The target is the ATP synthase epsilon chain from an unclassified Actinomycetales bacterium.

Target sequence: MAGKTLRVDVVSPTGVVWSGEASQVTVPSEAGSLGVLPGREPVLAVLKEGDVRVFAGGGSQDLPISGGFVSVDDDVVTVVTSDPTTLAEFAADQAAATEEA

Starting nanobody, numbered sequentially along the chain: QVQLQESGGGLVQSGGSLRLSCAASRNLSIFKRMGWYRQAPGNQRELVASISSGGVINYVDSVKGRFTISRDIAENTVYLQMNSLNPEDTAVYYCKGQERVLGFLISYWGKGTQVTVSS

This is the structural model for those sequences.
Amino acid sequence: MAGKTLRVDVVSPTGVVWSGEASQVTVPSEAGSLGVLPGREPVLAVLKEGDVRVFAGGGSQDLPISGGFVSVDDDVVTVVTSDPTTLAEFAADQAAATEEA
Amino acid sequence: QVQLQESGGGLVQSGGSLRLSCAASRNLSIFKRMGWYRQAPGNQRELVASISSGGVINYVDSVKGRFTISRDIAENTVYLQMNSLNPEDTAVYYCKGQERVLGFLISYWGKGTQVTVSS
Repeated sequence: MAGKTLRVDVVSPTGVVWSGEASQVTVPSEAGSLGVLPGREPVLAVLKEGDVRVFAGGGSQDLPISGGFVSVDDDVVTVVTSDPTTLAEFAADQAAATEEA
Repeated sequence: QVQLQESGGGLVQSGGSLRLSCAASRNLSIFKRMGWYRQAPGNQRELVASISSGGVINYVDSVKGRFTISRDIAENTVYLQMNSLNPEDTAVYYCKGQERVLGFLISYWGKGTQVTVSS
């Protein structure tokens, strides 16, 4: 149990957003932040807007999502989410770029 | 996939200097922005310095004139030169990189490196 890893896929209708192995995943379930470790019993949960946080290799990755669901079974974690909206995507790109004058 | 590894932290006396390094496992060109953040006990993680893909640099006011962010694209490394350190700079320093994938803005964080400034 201890020392095993999770196989994680984060997917949208357009394609695979992130894929890899992780020691832990935290997802923004409707009931609150849901932590997933290797050996967890199967779960299917609805996700709200928030961050999917993946811990791997001593570091972490934060993936903001608008919602979706997560399926966990046999240490495989699949997050299915919507594509970002074009307007929100454009606004985020403009905010990131405003410091380049 | 993407890993960031910080180094160069440690214990230093007030007025001293340290240089932090953040080695990326991928070409730095994939990042729209990279930066250094710090977190002292009991506080939220805060931006210290950032550099955009186009080379635009920003600093938080408390470090201007003392800290310098730079990068070496050939070595896939971002640096933070910290001079004139004081005890208020004591924190865990984290490297962050932002990559856009299929419209999602993914943030990658290193594990952090401790900087301790003694009086």

All structures and binding changes described here are computed predictions, not experimental observations.

The first variant combines S107→G and Y108→T in the binder's CDR3, and the predicted outcome is a large loss of affinity. In the starting design, S107 makes a backbone hydrogen bond with target D62, and Y108 rests against target Q61. The variant has no reliable pose. Glycine may loosen the backbone pairing, but the two mutations cannot be separated.

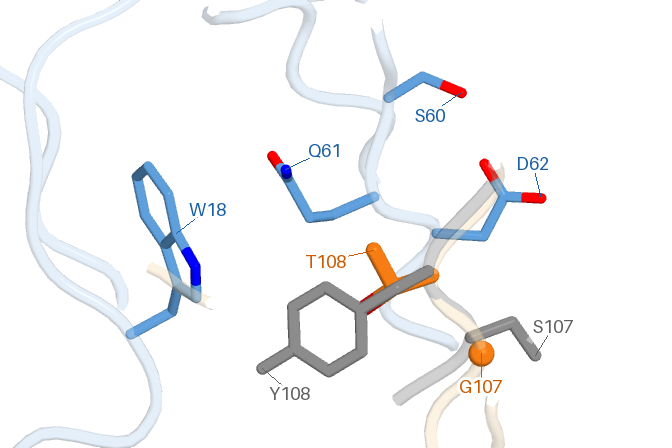
S107→G and Y108→T overlaid on the earlier pose near target S60, Q61 and D62, with old side chains gray, new ones orange and target residues blue. Only one of the repeated predictions is pictured each time, with dashes for its possible hydrogen bonds; the text follows the consensus of the predictions, so the two can differ.

With Y108→Q alone, the binder probably binds much less strongly. Glutamine replaces the ring that lay against target Q61, and no convincing complex forms. The starting design is evidently sensitive at this position, though the contacts do not say why.

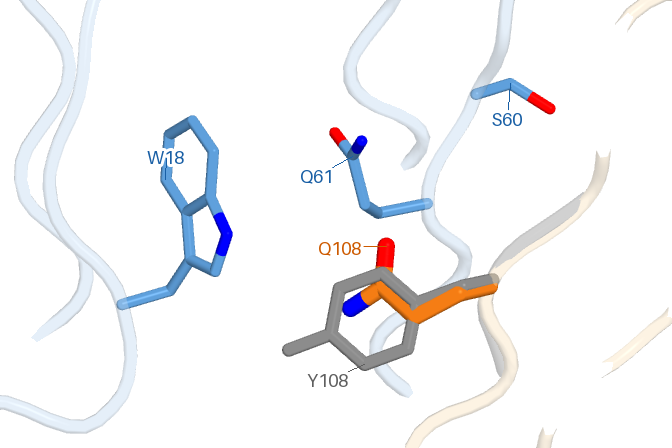
Y108→Q overlaid on the earlier pose beside target W18, S60 and Q61.

Introducing L102→V and S107→N into CDR3 is predicted to impair binding severely. L102 had covered target T14, G15 and V17, while S107 paired with the backbone of target D62. The variant's placement is too uncertain to show which change matters.

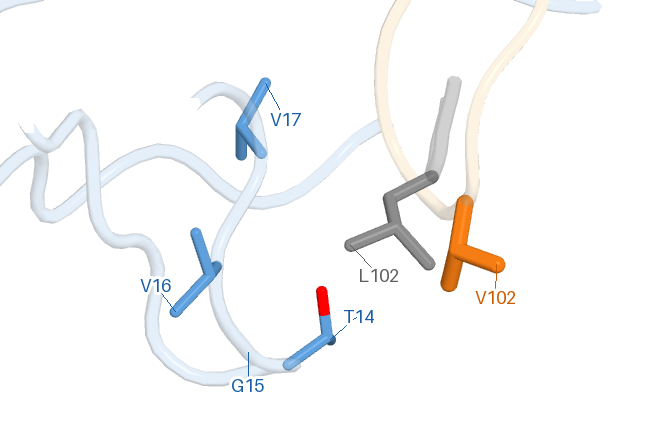
L102→V next to target T14, G15, V16 and V17.

As for F104→K with S107→R, the modelled binder ends up binding far worse, with no dependable pose. F104 sits among target S12, V17, T81, D83 and P84. A lysine would bring charge and flexibility to a site that held a rigid, nonpolar ring, a plausible cost, although arginine arrives at the same time.

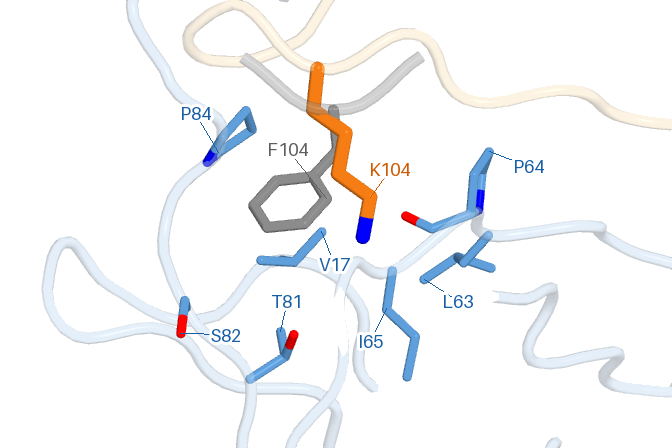
F104→K overlaid on the earlier pose among target V17, L63, T81 and P84.

For the variant with Q98→L and L105→W, both in CDR3, predicted affinity rises. L105 only grazed target D62 and P64, whereas tryptophan lies against A92 in the target's helix, where a small alanine can leave room for a broad ring. Binder position 98 has no consistent contact before or after. Elsewhere, Y108 gains target W18 and K111 gains target G58, while L102 loses target T14. Tryptophan is the more obvious explanation, but it is not isolated. Both mutations are carried forward in the best design so far.

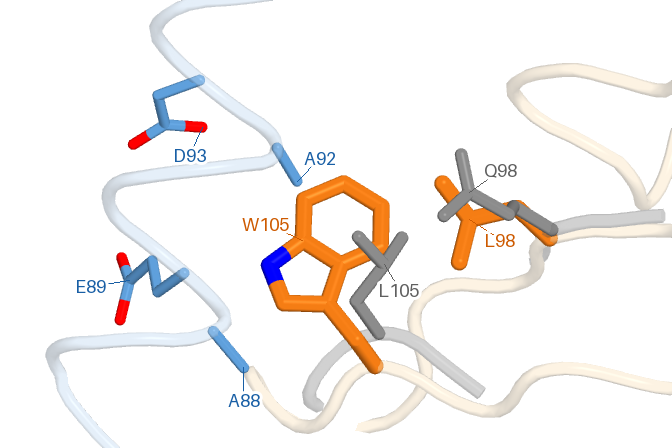
L105→W and Q98→L, with target A88, E89, A92 and D93.

Next come S107→R and Y108→N, whose computed effect is a gain in affinity. R107 keeps the backbone bond to target D62, adds salt bridges to target D51 and D62, and leans on target F90. A long, positive side chain suits this acidic patch. N108 gives up the tyrosine's packing on target W18 and Q61, but binder V2 now makes a backbone hydrogen bond to Q61, and binder I106 packs against it. Both mutations join the best design so far.

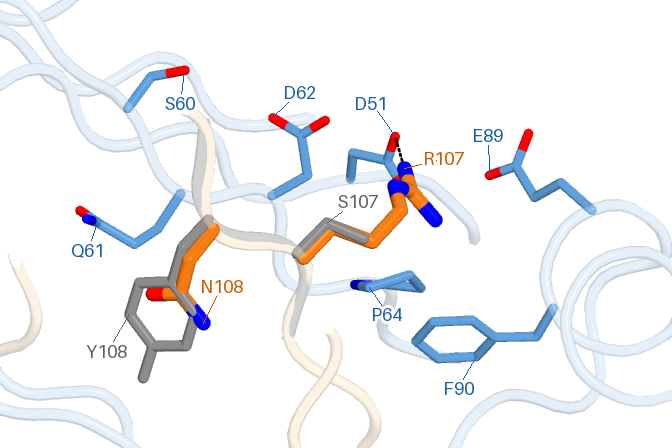
S107→R and Y108→N, with target D51, Q61, D62 and F90.

The variant with I106→R and R107→S probably binds far more weakly, and it has no trustworthy pose. Shifting the arginine back one position removes the side chain that bridged to target D51 and D62, and puts a charge where isoleucine met target Q61 and L63. Either could be costly.

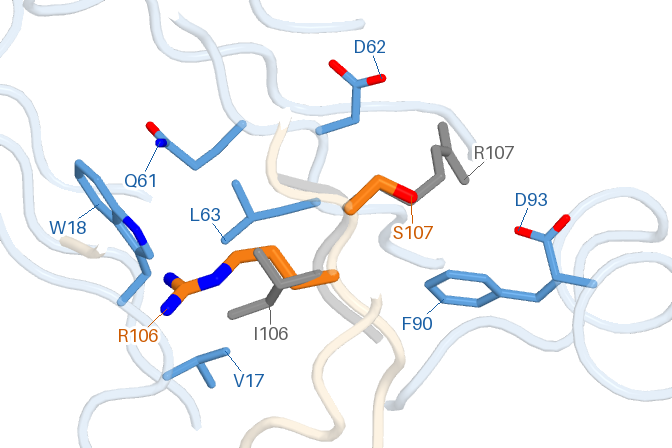
I106→R and R107→S overlaid on the earlier pose near target Q61, D62 and L63.

On its own, I106→V impairs predicted binding. Valine still touches target Q61 and L63, and new contacts even appear elsewhere, including a salt bridge from binder R33 to target E100. The contacts therefore do not explain the loss, though one methyl group fewer may mean a looser fit.

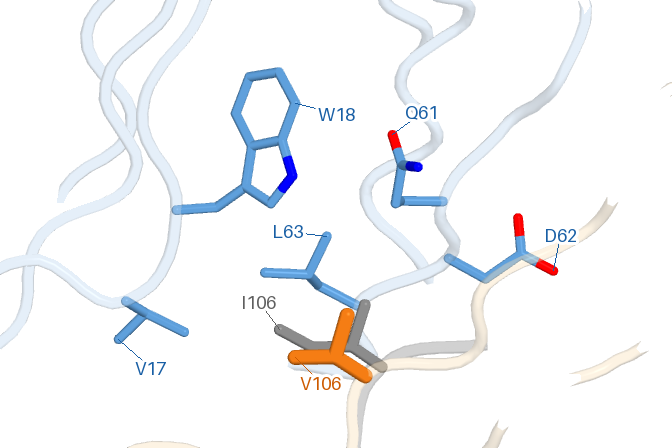
I106→V beside target V17, Q61 and L63.

With R33→W in CDR1 and S53→F in CDR2, the binder is expected to bind worse. Tryptophan packs against target A96 and A97 but lacks the arginine's hydrogen bond to the A97 backbone. S53 had brushed target E100, and phenylalanine finds no lasting partner. Gains elsewhere, such as a salt bridge from binder R107 to target D93, apparently do not compensate.

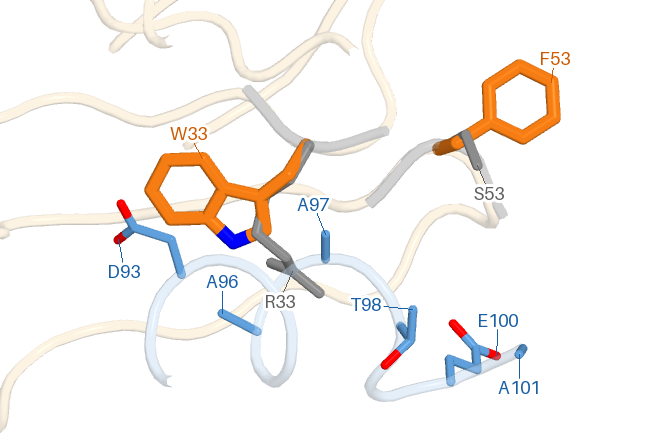
R33→W and S53→F, with target A96, A97, T98 and E100.

For V56→L in CDR2 together with F104→V, computed affinity falls steeply. Binder position 56 loses only a glancing contact with target T98. Valine at 104 keeps target V17 and P84 but no longer reaches S12, T81 or D83, so an underfilled site is the likelier cause.

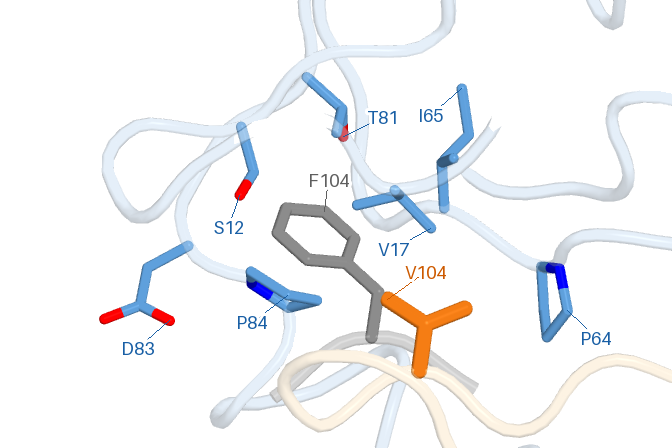
F104→V among target S12, V17, T81, D83 and P84.

Pairing G55→Y in CDR2 with F104→M brings a large predicted drop in affinity. G55 had no regular contact with the target, and the variant cannot be placed with confidence. Methionine is nonpolar but lacks the flat ring of F104, and replacing a loop glycine could carry its own cost.

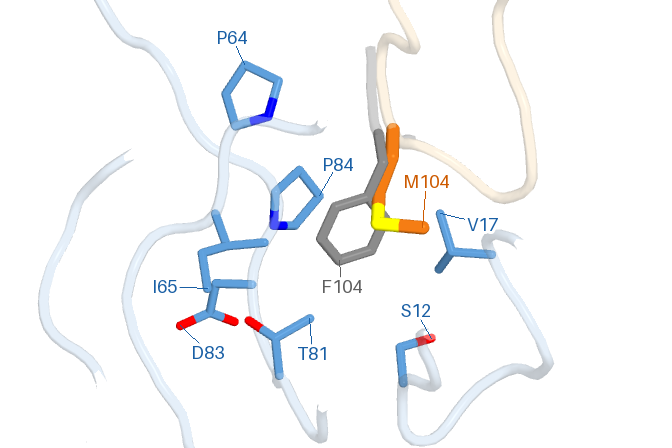
F104→M overlaid on the earlier pose among target S12, V17, T81 and P84.

The variant combining L102→W with F104→M probably binds much less strongly. In the best design so far, L102 touches only target G15. Tryptophan spreads over target T14, G15 and V17 and adds a backbone hydrogen bond to T14. Methionine contacts target V17, L63 and P84 but misses S12, T81 and D83. Every replacement of F104 has fared badly, which suggests the ring matters, although each came with a second mutation.

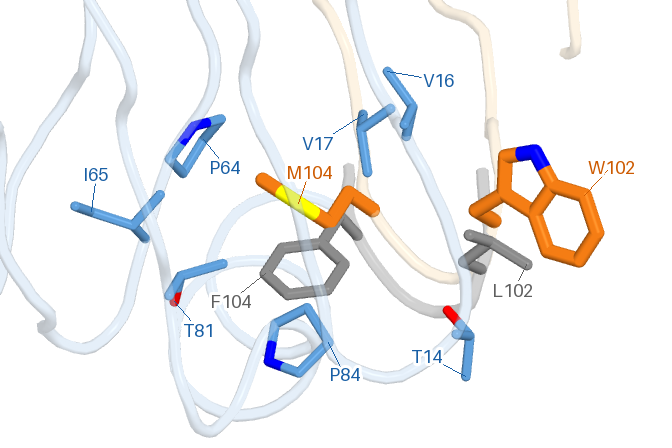
L102→W and F104→M, with target T14, V17, T81 and P84.

Restoring the original tyrosine with N108→Y weakens modelled binding. Tyrosine packs on target Q61 where asparagine hardly touched it, but binder V2 and I106 both lose their contacts with Q61. With R107 present, asparagine is thus preferred, perhaps because it lets those residues approach the target.

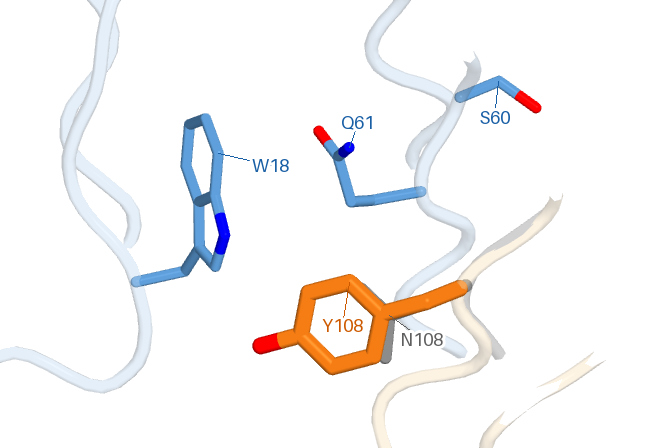
N108→Y beside target W18, S60 and Q61.

As for R107→L, the binder is predicted to bind far worse, and no reliable pose remains. Leucine cannot form the salt bridges to target D51 and D62. This single mutation supports the inference that the design now relies on arginine's charge at this patch.

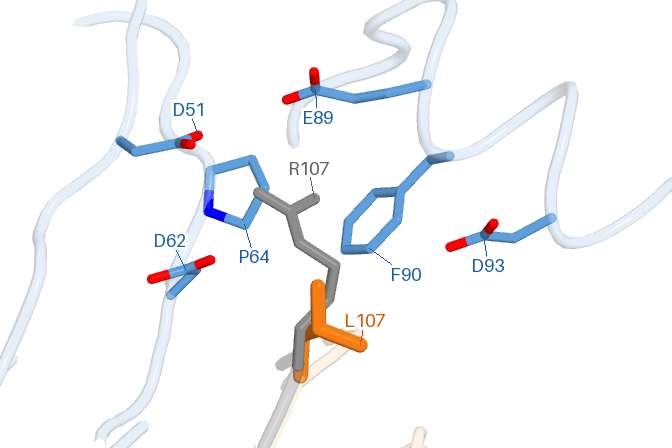
R107→L overlaid on the earlier pose near target D51, D62 and F90.

With G103→R in CDR3, predicted affinity goes up. Glycine merely skimmed target P84. Arginine lies along target D83, P84 and E89, hydrogen-bonds to the P84 backbone and forms a salt bridge with E89, so both its length and its charge appear useful. Binder F104 loses target D83, but binder N58 gains a hydrogen bond to target E99, L98 meets target A96, and R100 bridges to target D93. R103 is carried into the best design so far.

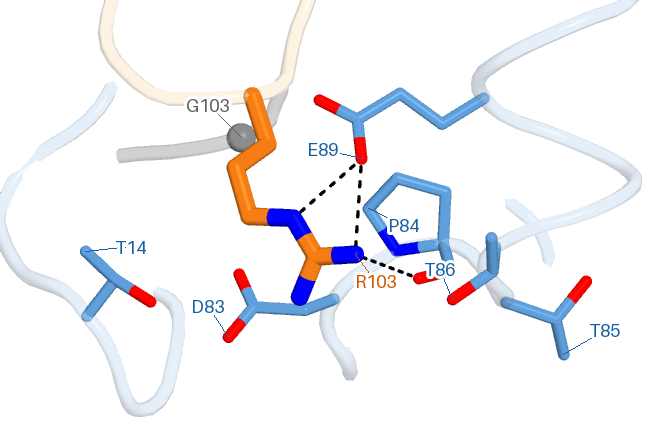
G103→R beside target D83, P84 and E89.

Making R33→H and L102→V together leaves computed affinity about the same. R33 had been hydrogen-bonding to the backbone of target A97 and T98 and forming a salt bridge with target E99. Histidine loses that bridge but still packs on E99 and bonds to the target A96 backbone. V102 keeps target T14 and G15 and lets go of V17, which binder I106 picks up. These substitute contacts may explain the tolerance. Neither mutation is kept.

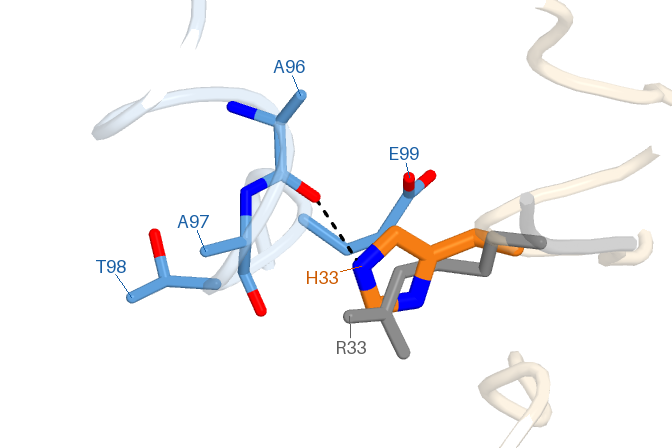
R33→H beside target A96, A97, T98 and E99.

The variant with V101→F and L102→P in CDR3 probably binds far less tightly. F101 loses the valine's contact with target V17, and P102 leaves target T14, G15 and V17, only just reaching E89. Binder R103 also loses target P84, and N58 its bond to target E99. A bulky ring next to a backbone-constraining proline may reshape the loop.

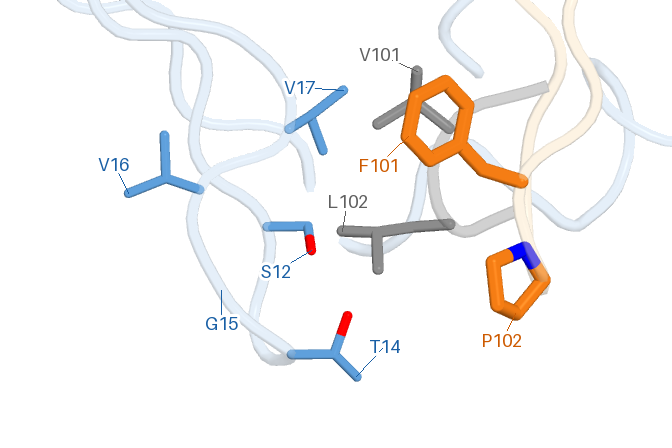
V101→F and L102→P, with target T14, G15 and V17.

The best design overall carries Q98→L, G103→R, L105→W, S107→R and Y108→N. It has a confidently modelled interface and is predicted to bind far better than the starting nanobody.

Final sequence: QVQLQESGGGLVQSGGSLRLSCAASRNLSIFKRMGWYRQAPGNQRELVASISSGGVINYVDSVKGRFTISRDIAENTVYLQMNSLNPEDTAVYYCKGLERVLRFWIRNWGKGTQVTVSS

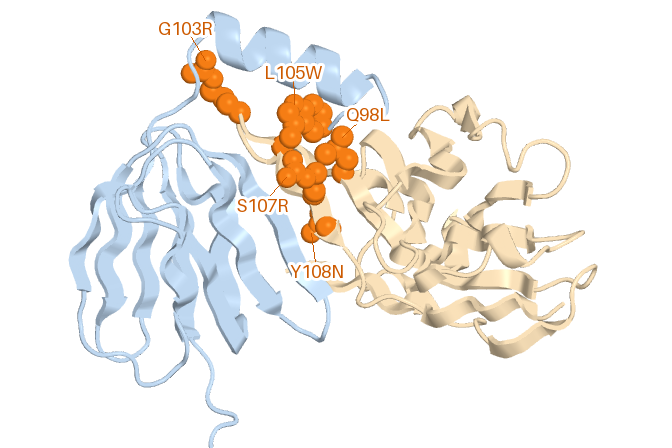
The final complex, with the target pale blue, the binder pale orange and the side chains that differ from the start as orange spheres.

Against this target, the predictions favor a CDR3 with a nonpolar center and well-placed positive charges. Binder V101, L102, F104 and I106 cover the surface around target V17 and L63, with phenylalanine apparently preferred at 104 and isoleucine over valine at 106. W105 and L98, introduced together, rest against the target's helix at A92 and A96. Arginines meet the target's acidic residues: R107 at D51 and D62, R103 at E89, and R100 at E89 and D93. Binder R107 and W109 pair with the backbone of target D62 and S60, and alongside R107, asparagine does better than tyrosine at 108. Binder position 33 appears to suit a polar side chain that can bond to the target's backbone.

The predictions argue against removing the charge at 107, putting charge at 104 or 106, trading away the F104 ring, or combining bulk at 101 with proline at 102. None of the variants with larger CDR2 side chains helps, though each also carries another mutation.